Biochemist: The target is an archaeal PRC-barrel domain-containing protein: MTRKYIIARQLGGKAVITASGEKIGRLDDVVVNEVTGGLVSILVEPEPSAKANMPYPKDERGYCQIPYDRVNAVGEMVVIRDID

The starting antibody Fv is: VH: QVQLQQSGPELVRPGVSVKISCKGSGHTSTIYLIHWVRQSHVKSLEWIGVINPALGFINYNQRFKGKATMTVDKSSSTAYLELARLTSEDSAIYYCSRSSFVSPVLLEYWGQGTTLTVSS VL: DIMLTQSPLSLPVSLGDQASISCRSSQGIDDDDGDSYFEWYLQKPGQSPKLLIYKISNRASGVPDRFSGSGSGTDFILKISRVEAEDLGVYYCFQVSETTITFGGGTKLEIK

Here is the predicted structure of the unmutated complex.
């Protein structure tokens, strides 16, 4: 099992938007592979308006864990694939 | 398109250090991974380590701890591999490889390789 | 340490033949989710390795559909349905484990 750890300092607070431009939340943290340093998933504080339509697992705070294969880009914003 | 240009071949005597560079251009992501891999006749391809400069993440293959040091100059988009106390067993072609932080593949783009010859 | 054992070490073929290259891992791949990596690379003479297959069976961009990867657990296979001259070279398998990253020893695909 690959050990994962969270690195949020430089990436926290970025807006998380879909490819079509819908803001769905704010980046809380990232989970990275401890061997490769690549992204495994992101933790997102959802917008209230998007919360009910999020198909992702949530933690105790209601934050979504979005797997890396749904993440298109991490730059000024985090861009994810549109939610079906 | 991502391009990786490595520094030229090195011919050195045993016991010295060498520093190989890998300059990236054309990248589409500000967060990326740089891997170093070497290829010798004896051991074929060996993974040396990976660095993610945006996150301060570094992981060395245990076999290269104390031998290899990876750094990145973010302002020039140049990664470096320093190899210490060289012996003839360090003679190999050294490759850098780059991928995006969010890529499903690890060794997506490769440099042309840097041949290191450690002569007695 | 994970070992990747490739067979055969050398595979002589005629152009147009089907080729199969095996890679056996000393420890199984967790096929649970997307953070497990198993890849195939081709190195042509005088060139850097190039990605062919990622996540066991996905062809990289620009890789012809005559290449296919399969496998699970400890046993993995790369197949070439009709070998062309541009396919000649050395094939390497590649795996990420919980502790390290490992390449296979290589399989040379060459003309009979």

Where do they meet?

Structural biologist: VH covers a hydrophobic patch around the target's Leu11, Val32 and Val74, plus its Glu34–Leu39 loop, while VL lies near Val35, Tyr68 and the N-terminus. Numbering is sequential along each chain, and residues without a VH or VL label are the target's. Every structure and binding effect here is computed, not measured.

Biochemist: With VH Ser29→Tyr + VH Thr30→Ser + VH Leu55→Arg + VL Asp35→Asn, would binding strengthen?

Structural biologist: No, it is predicted to weaken greatly, and no reliable pose emerges. VH Leu55 in CDR-H2 rests against Leu11, where a charge may fit badly, but the mutations cannot be separated.

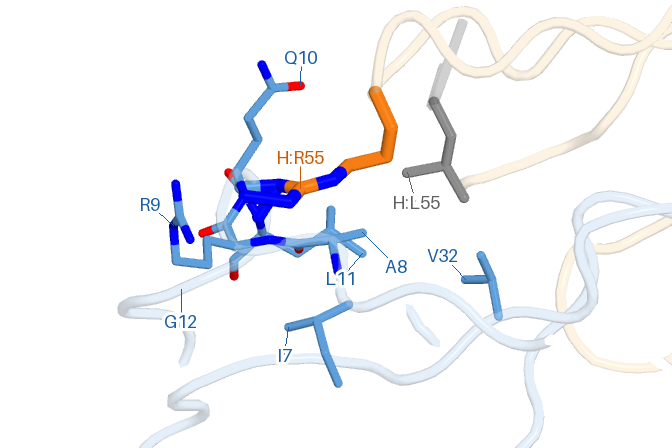
VH Leu55→Arg near Gln10, Leu11 and Val32, with the old side chain gray, the new orange and target residues blue. The close-ups each come from a single predicted structure, whose polar contacts are dashed; the text goes by what most predictions agree on, which may be fewer bonds.

Biochemist: Rank VH Leu106→Glu against the reference, our best design so far.

Structural biologist: The variant is predicted to bind more strongly and becomes the reference. This CDR-H3 position gives up its Thr36 contact, so the benefit seems indirect: VH Ile31 gains a backbone hydrogen bond with Val74, VH Leu55 reaches Val32, and VH Val102 moves from Leu39 to Val71.

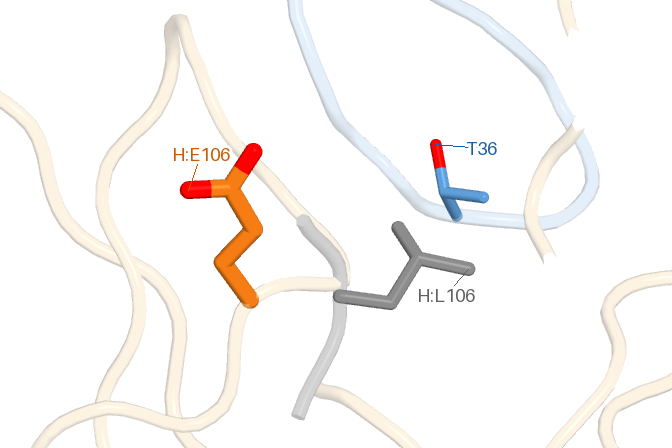
VH Leu106→Glu beside Thr36.

Biochemist: VH Leu55→Val + VH Phe57→Ile + VL Thr100→Ser: stronger or weaker?

Structural biologist: Stronger in the prediction, so all three carry forward. VH Val55 keeps Ala8, Leu11 and Val32 but leaves Gln10, while VH Ile57 trades Thr36 for Ile6 and Val32. Compact, branched side chains may fit these strands better. VL Ser100 makes no lasting contact.

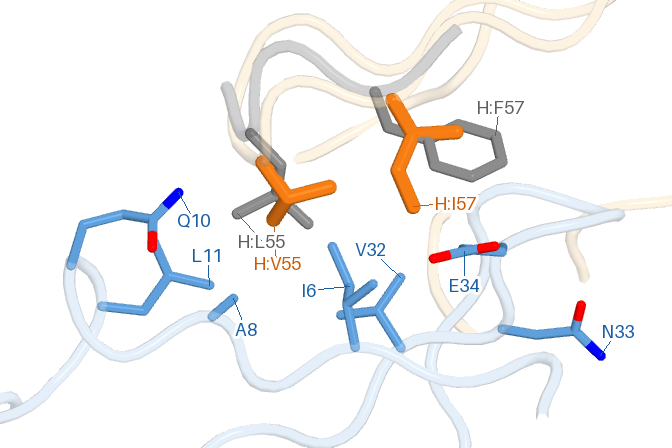
VH Phe57→Ile + VH Leu55→Val near Ile6, Leu11 and Val32.

Biochemist: Is the target held less tightly after VH Val55→Trp + VH Phe101→Ile + VL Lys55→Val + VL Glu98→Trp?

Structural biologist: Yes, far less tightly, by prediction. Both tryptophans find new contacts, but VH Ile101 in CDR-H3 loses the ring's contacts with Val30, Val32 and Gly38, and VL Val55 cannot hydrogen-bond to Tyr68. Those losses may outweigh the gains.

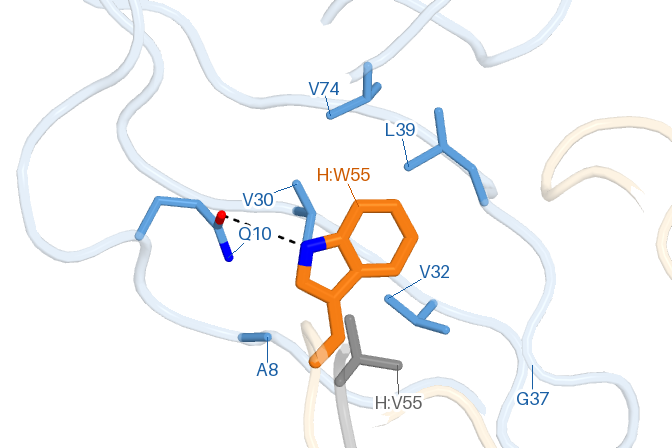
VH Val55→Trp near Gln10, Val30 and Leu39.

Biochemist: Would VH Leu33→Tyr + VH Ile57→Val + VH Val102→Ala + VL Asp35→Ser improve binding?

Structural biologist: No, expected binding falls sharply, with no dependable pose. VH Leu33 in CDR-H1 sits against Gly37, where tyrosine might crowd the backbone. The other mutations shorten side chains that touch Ile6, Val71 and Tyr68.

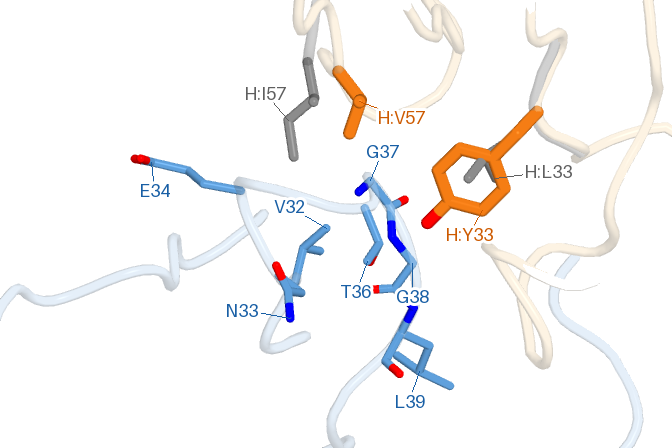
VH Ile57→Val + VH Leu33→Tyr, overlaid on the earlier pose near Val32 and Gly37.

Biochemist: How does VH Leu33→Tyr + VH Phe101→His + VL Asp31→Lys + VL Ser97→Lys rank?

Structural biologist: The reference is predicted to bind far more strongly, and the variant cannot be placed confidently. Tyrosine may again crowd Gly37, and histidine puts a polar ring on the hydrophobic patch. The lysines replace residues with little target contact.

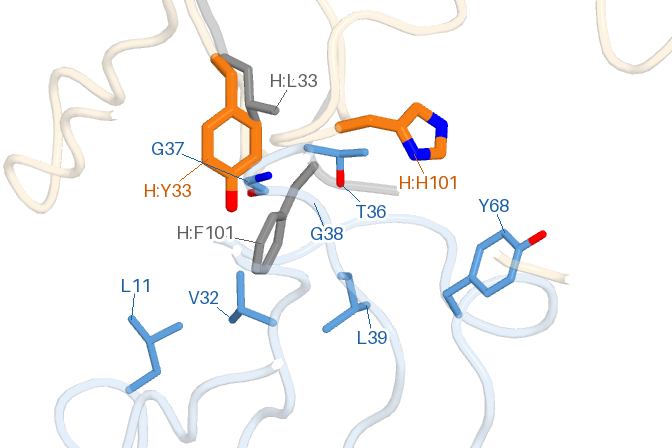
VH Phe101→His + VH Leu33→Tyr, overlaid on the earlier pose near Gly37 and Leu39.

Biochemist: Stronger or weaker with VH Gly56→Asp + VL Tyr37→Gln + VL Glu98→Asp + VL Thr99→Ser?

Structural biologist: Stronger, as modelled, making this the reference. VH Asp56 adds a hydrogen bond to Gln10, and VL Asp98 in CDR-L3 swaps contact with Lys4 for a salt bridge to Arg3. The other two make no stable contact. VL Asp35 switches from Tyr68 to Tyr5, and VH Phe101 from Val30 to Leu11. No single mutation can take the credit.

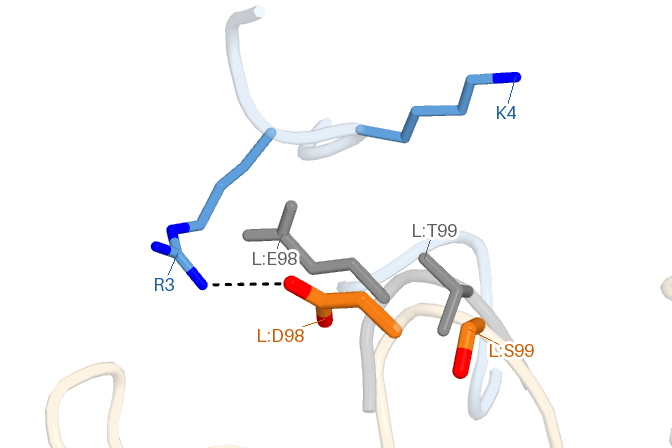
VL Glu98→Asp + VL Thr99→Ser near Arg3 and Lys4.

Biochemist: Does VH Val55→Leu + VH Ile57→Phe + VL Ser99→Thr loosen the grip?

Structural biologist: Yes, the predicted grip is looser. The larger VH residues regain Gln10 and Thr36, but VH Asp56 loses its hydrogen bond and VH Phe101 leaves Leu11. VL residue 99 stays clear of the target either way, which again suggests the smaller CDR-H2 pair fits better.

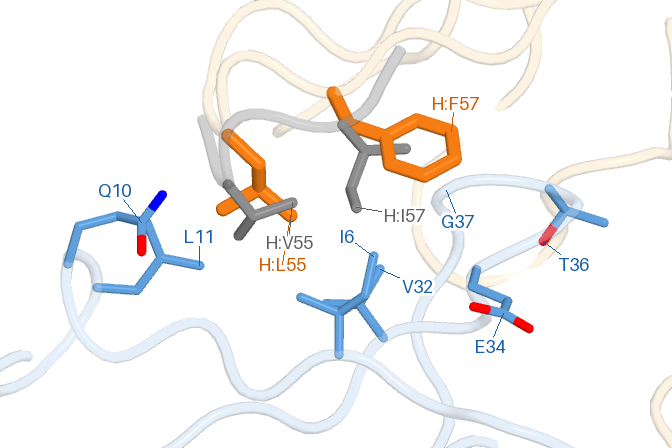
VH Ile57→Phe + VH Val55→Leu near Gln10, Leu11 and Thr36.

Biochemist: Would binding strengthen with VH Ala54→Val + VL Asp33→Thr + VL Lys55→Val?

Structural biologist: No, it is computed to weaken. These positions have at most marginal contacts, which explain little. Nearby, VH Asp56 again loses Gln10 and VH Phe101 loses Leu11, perhaps from a small shift in fit.

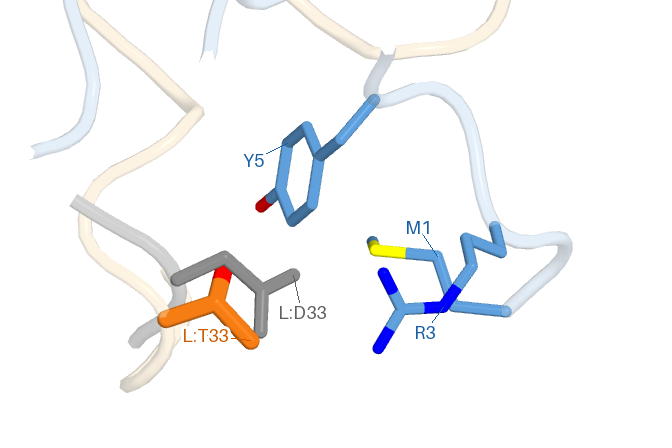
VL Asp33→Thr near Met1, Arg3 and Tyr5.

Biochemist: Rank VH Thr30→Trp + VH Ile57→Leu + VL Asp35→Leu against the reference.

Structural biologist: The reference is far stronger in the prediction. VL Leu35 in CDR-L1 cannot keep the hydrogen bonds to Tyr5 and Asn33, VH Leu57 loses Ile6 and Gly37, and VH Trp30 finds no partner. The pose shifts, pulling VH Ile31 off Leu11 and Val74.

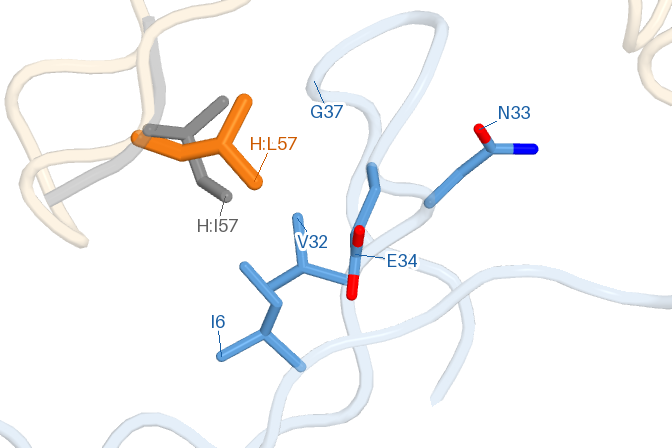
VH Ile57→Leu near Ile6, Val32 and Glu34.

Biochemist: Which way does VH Ile31→Tyr + VH Ala54→Leu + VH Asp56→Leu go?

Structural biologist: Toward much weaker predicted binding. VH Tyr31 only grazes Val74, losing Leu11 and the backbone hydrogen bond, while VH Leu56 cannot bond to Gln10. VH Leu54 takes over contact with Leu11 and Val74, apparently without compensating.

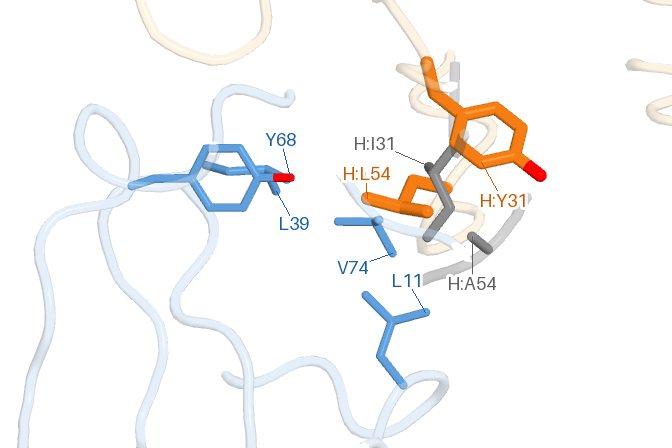
VH Ala54→Leu + VH Ile31→Tyr near Leu11 and Val74.

Biochemist: Is binding looser after VH Asp56→Asn?

Structural biologist: No, it is modelled as about equally tight, so the reference stays. The Gln10 hydrogen bond disappears, while VL Asp35 gains a salt bridge to Lys4. That hydrogen bond seems dispensable, or its loss is offset.

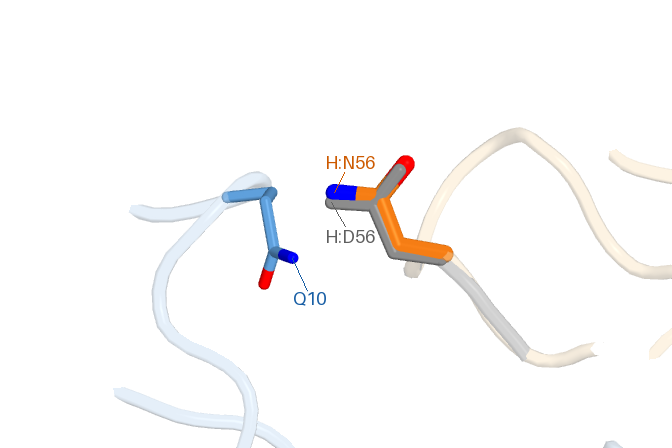
VH Asp56→Asn beside Gln10.

Biochemist: Would VL Asp33→Glu tighten binding?

Structural biologist: No, predicted binding stays about the same, and the aspartate remains. It only brushes Arg3 and Tyr5, and glutamate keeps the charge without a lasting contact, so little seems at stake.

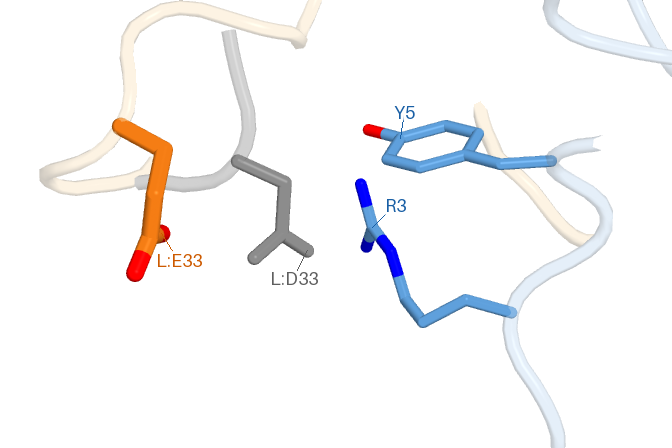
VL Asp33→Glu near Arg3 and Tyr5.

Biochemist: Which binds more strongly, VL Asp98→Glu or the reference?

Structural biologist: Neither; the predictions look equivalent, and the reference stands. Glutamate still lies against Arg3 but without the salt bridge, suggesting that this exact pairing matters little.

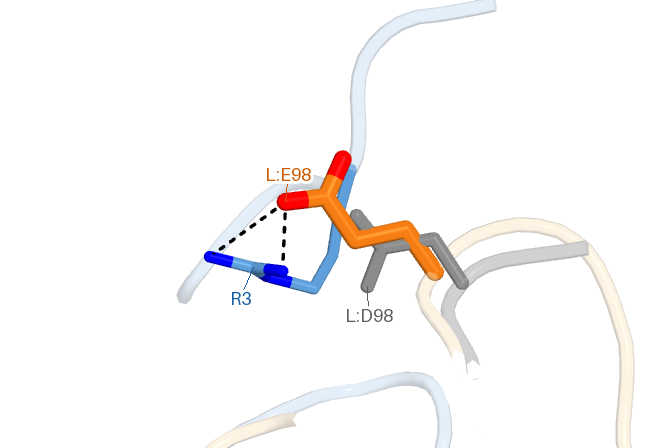
VL Asp98→Glu beside Arg3.

Biochemist: VH Leu33→Ser + VH Ala54→Val + VH Asn59→Arg + VL Val96→His: stronger or weaker?

Structural biologist: Far weaker by prediction, with no trustworthy pose. In the reference, VH Leu33 covers Gly37 and VH Asn59 hydrogen-bonds to the Val35 backbone. Serine may be too small and arginine too long to hold that loop. The other positions make only glancing contact.

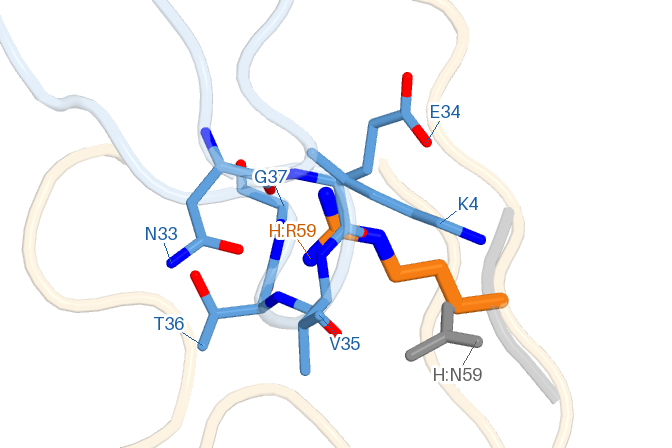
VH Asn59→Arg, overlaid on the earlier pose near Glu34, Val35 and Thr36.

Biochemist: Does the hold slacken with VH Ser29→His + VH Val102→Gln + VH Pro104→Glu + VL Asp98→Leu?

Structural biologist: Yes, greatly, according to the model. VH His29 reaches Ala73, VH Gln102 bonds to the Asp69 and Val71 backbone, and VH Glu104 to Asn33 and Thr36. But the pose shifts: VH Ile31 loses its Val74 backbone bond, VH Phe101 leaves Leu11, and VL Leu98 trades Arg3 for Met1. The new polar bonds may not repay the disturbed fit.

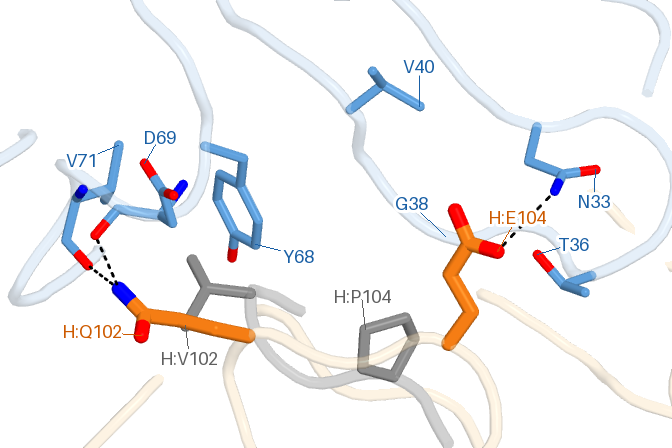
VH Pro104→Glu + VH Val102→Gln near Asn33, Thr36, Asp69 and Val71.

Biochemist: Which design is best overall?

Structural biologist: The reference from step seven, predicted to bind far better than the start, with a confidently modelled interface. It carries VH Leu55→Val + Gly56→Asp + Phe57→Ile + Leu106→Glu and VL Tyr37→Gln + Glu98→Asp + Thr99→Ser + Thr100→Ser: VH: QVQLQQSGPELVRPGVSVKISCKGSGHTSTIYLIHWVRQSHVKSLEWIGVINPAVDIINYNQRFKGKATMTVDKSSSTAYLELARLTSEDSAIYYCSRSSFVSPVELEYWGQGTTLTVSS VL: DIMLTQSPLSLPVSLGDQASISCRSSQGIDDDDGDSQFEWYLQKPGQSPKLLIYKISNRASGVPDRFSGSGSGTDFILKISRVEAEDLGVYYCFQVSDSSITFGGGTKLEIK

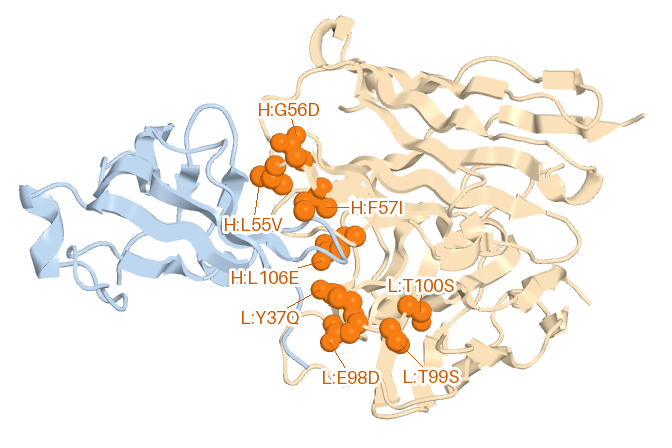
The final complex, target pale blue and binder pale orange, with side chains that differ from the start as orange spheres.

Biochemist: So what does this target want?

Structural biologist: The predictions favor well-fitted hydrophobic side chains on its central patch: aromatic VH Phe101, with VH Ile31, Val55 and Ile57 around it and VH Val102 on Val71. VH Ile31 and Phe101 also pair with the backbone of Val74 and Leu39. Along the target's loop, they favor keeping VH Leu33 and Pro104 for packing, and VH Asn52 and Asn59 for hydrogen bonds to the Gly37 and Val35 backbone.

At the edge, they favor glutamate over leucine at VH 106 and keeping VL Asp35 near Tyr5 and Asn33. VH 56 accepts aspartate or asparagine, and VL 33 and 98 accept either acid. They disfavor bulkier residues at VH 31, 33 and 55, and polar replacements on the hydrophobic patch, though those warnings rest on combined mutations.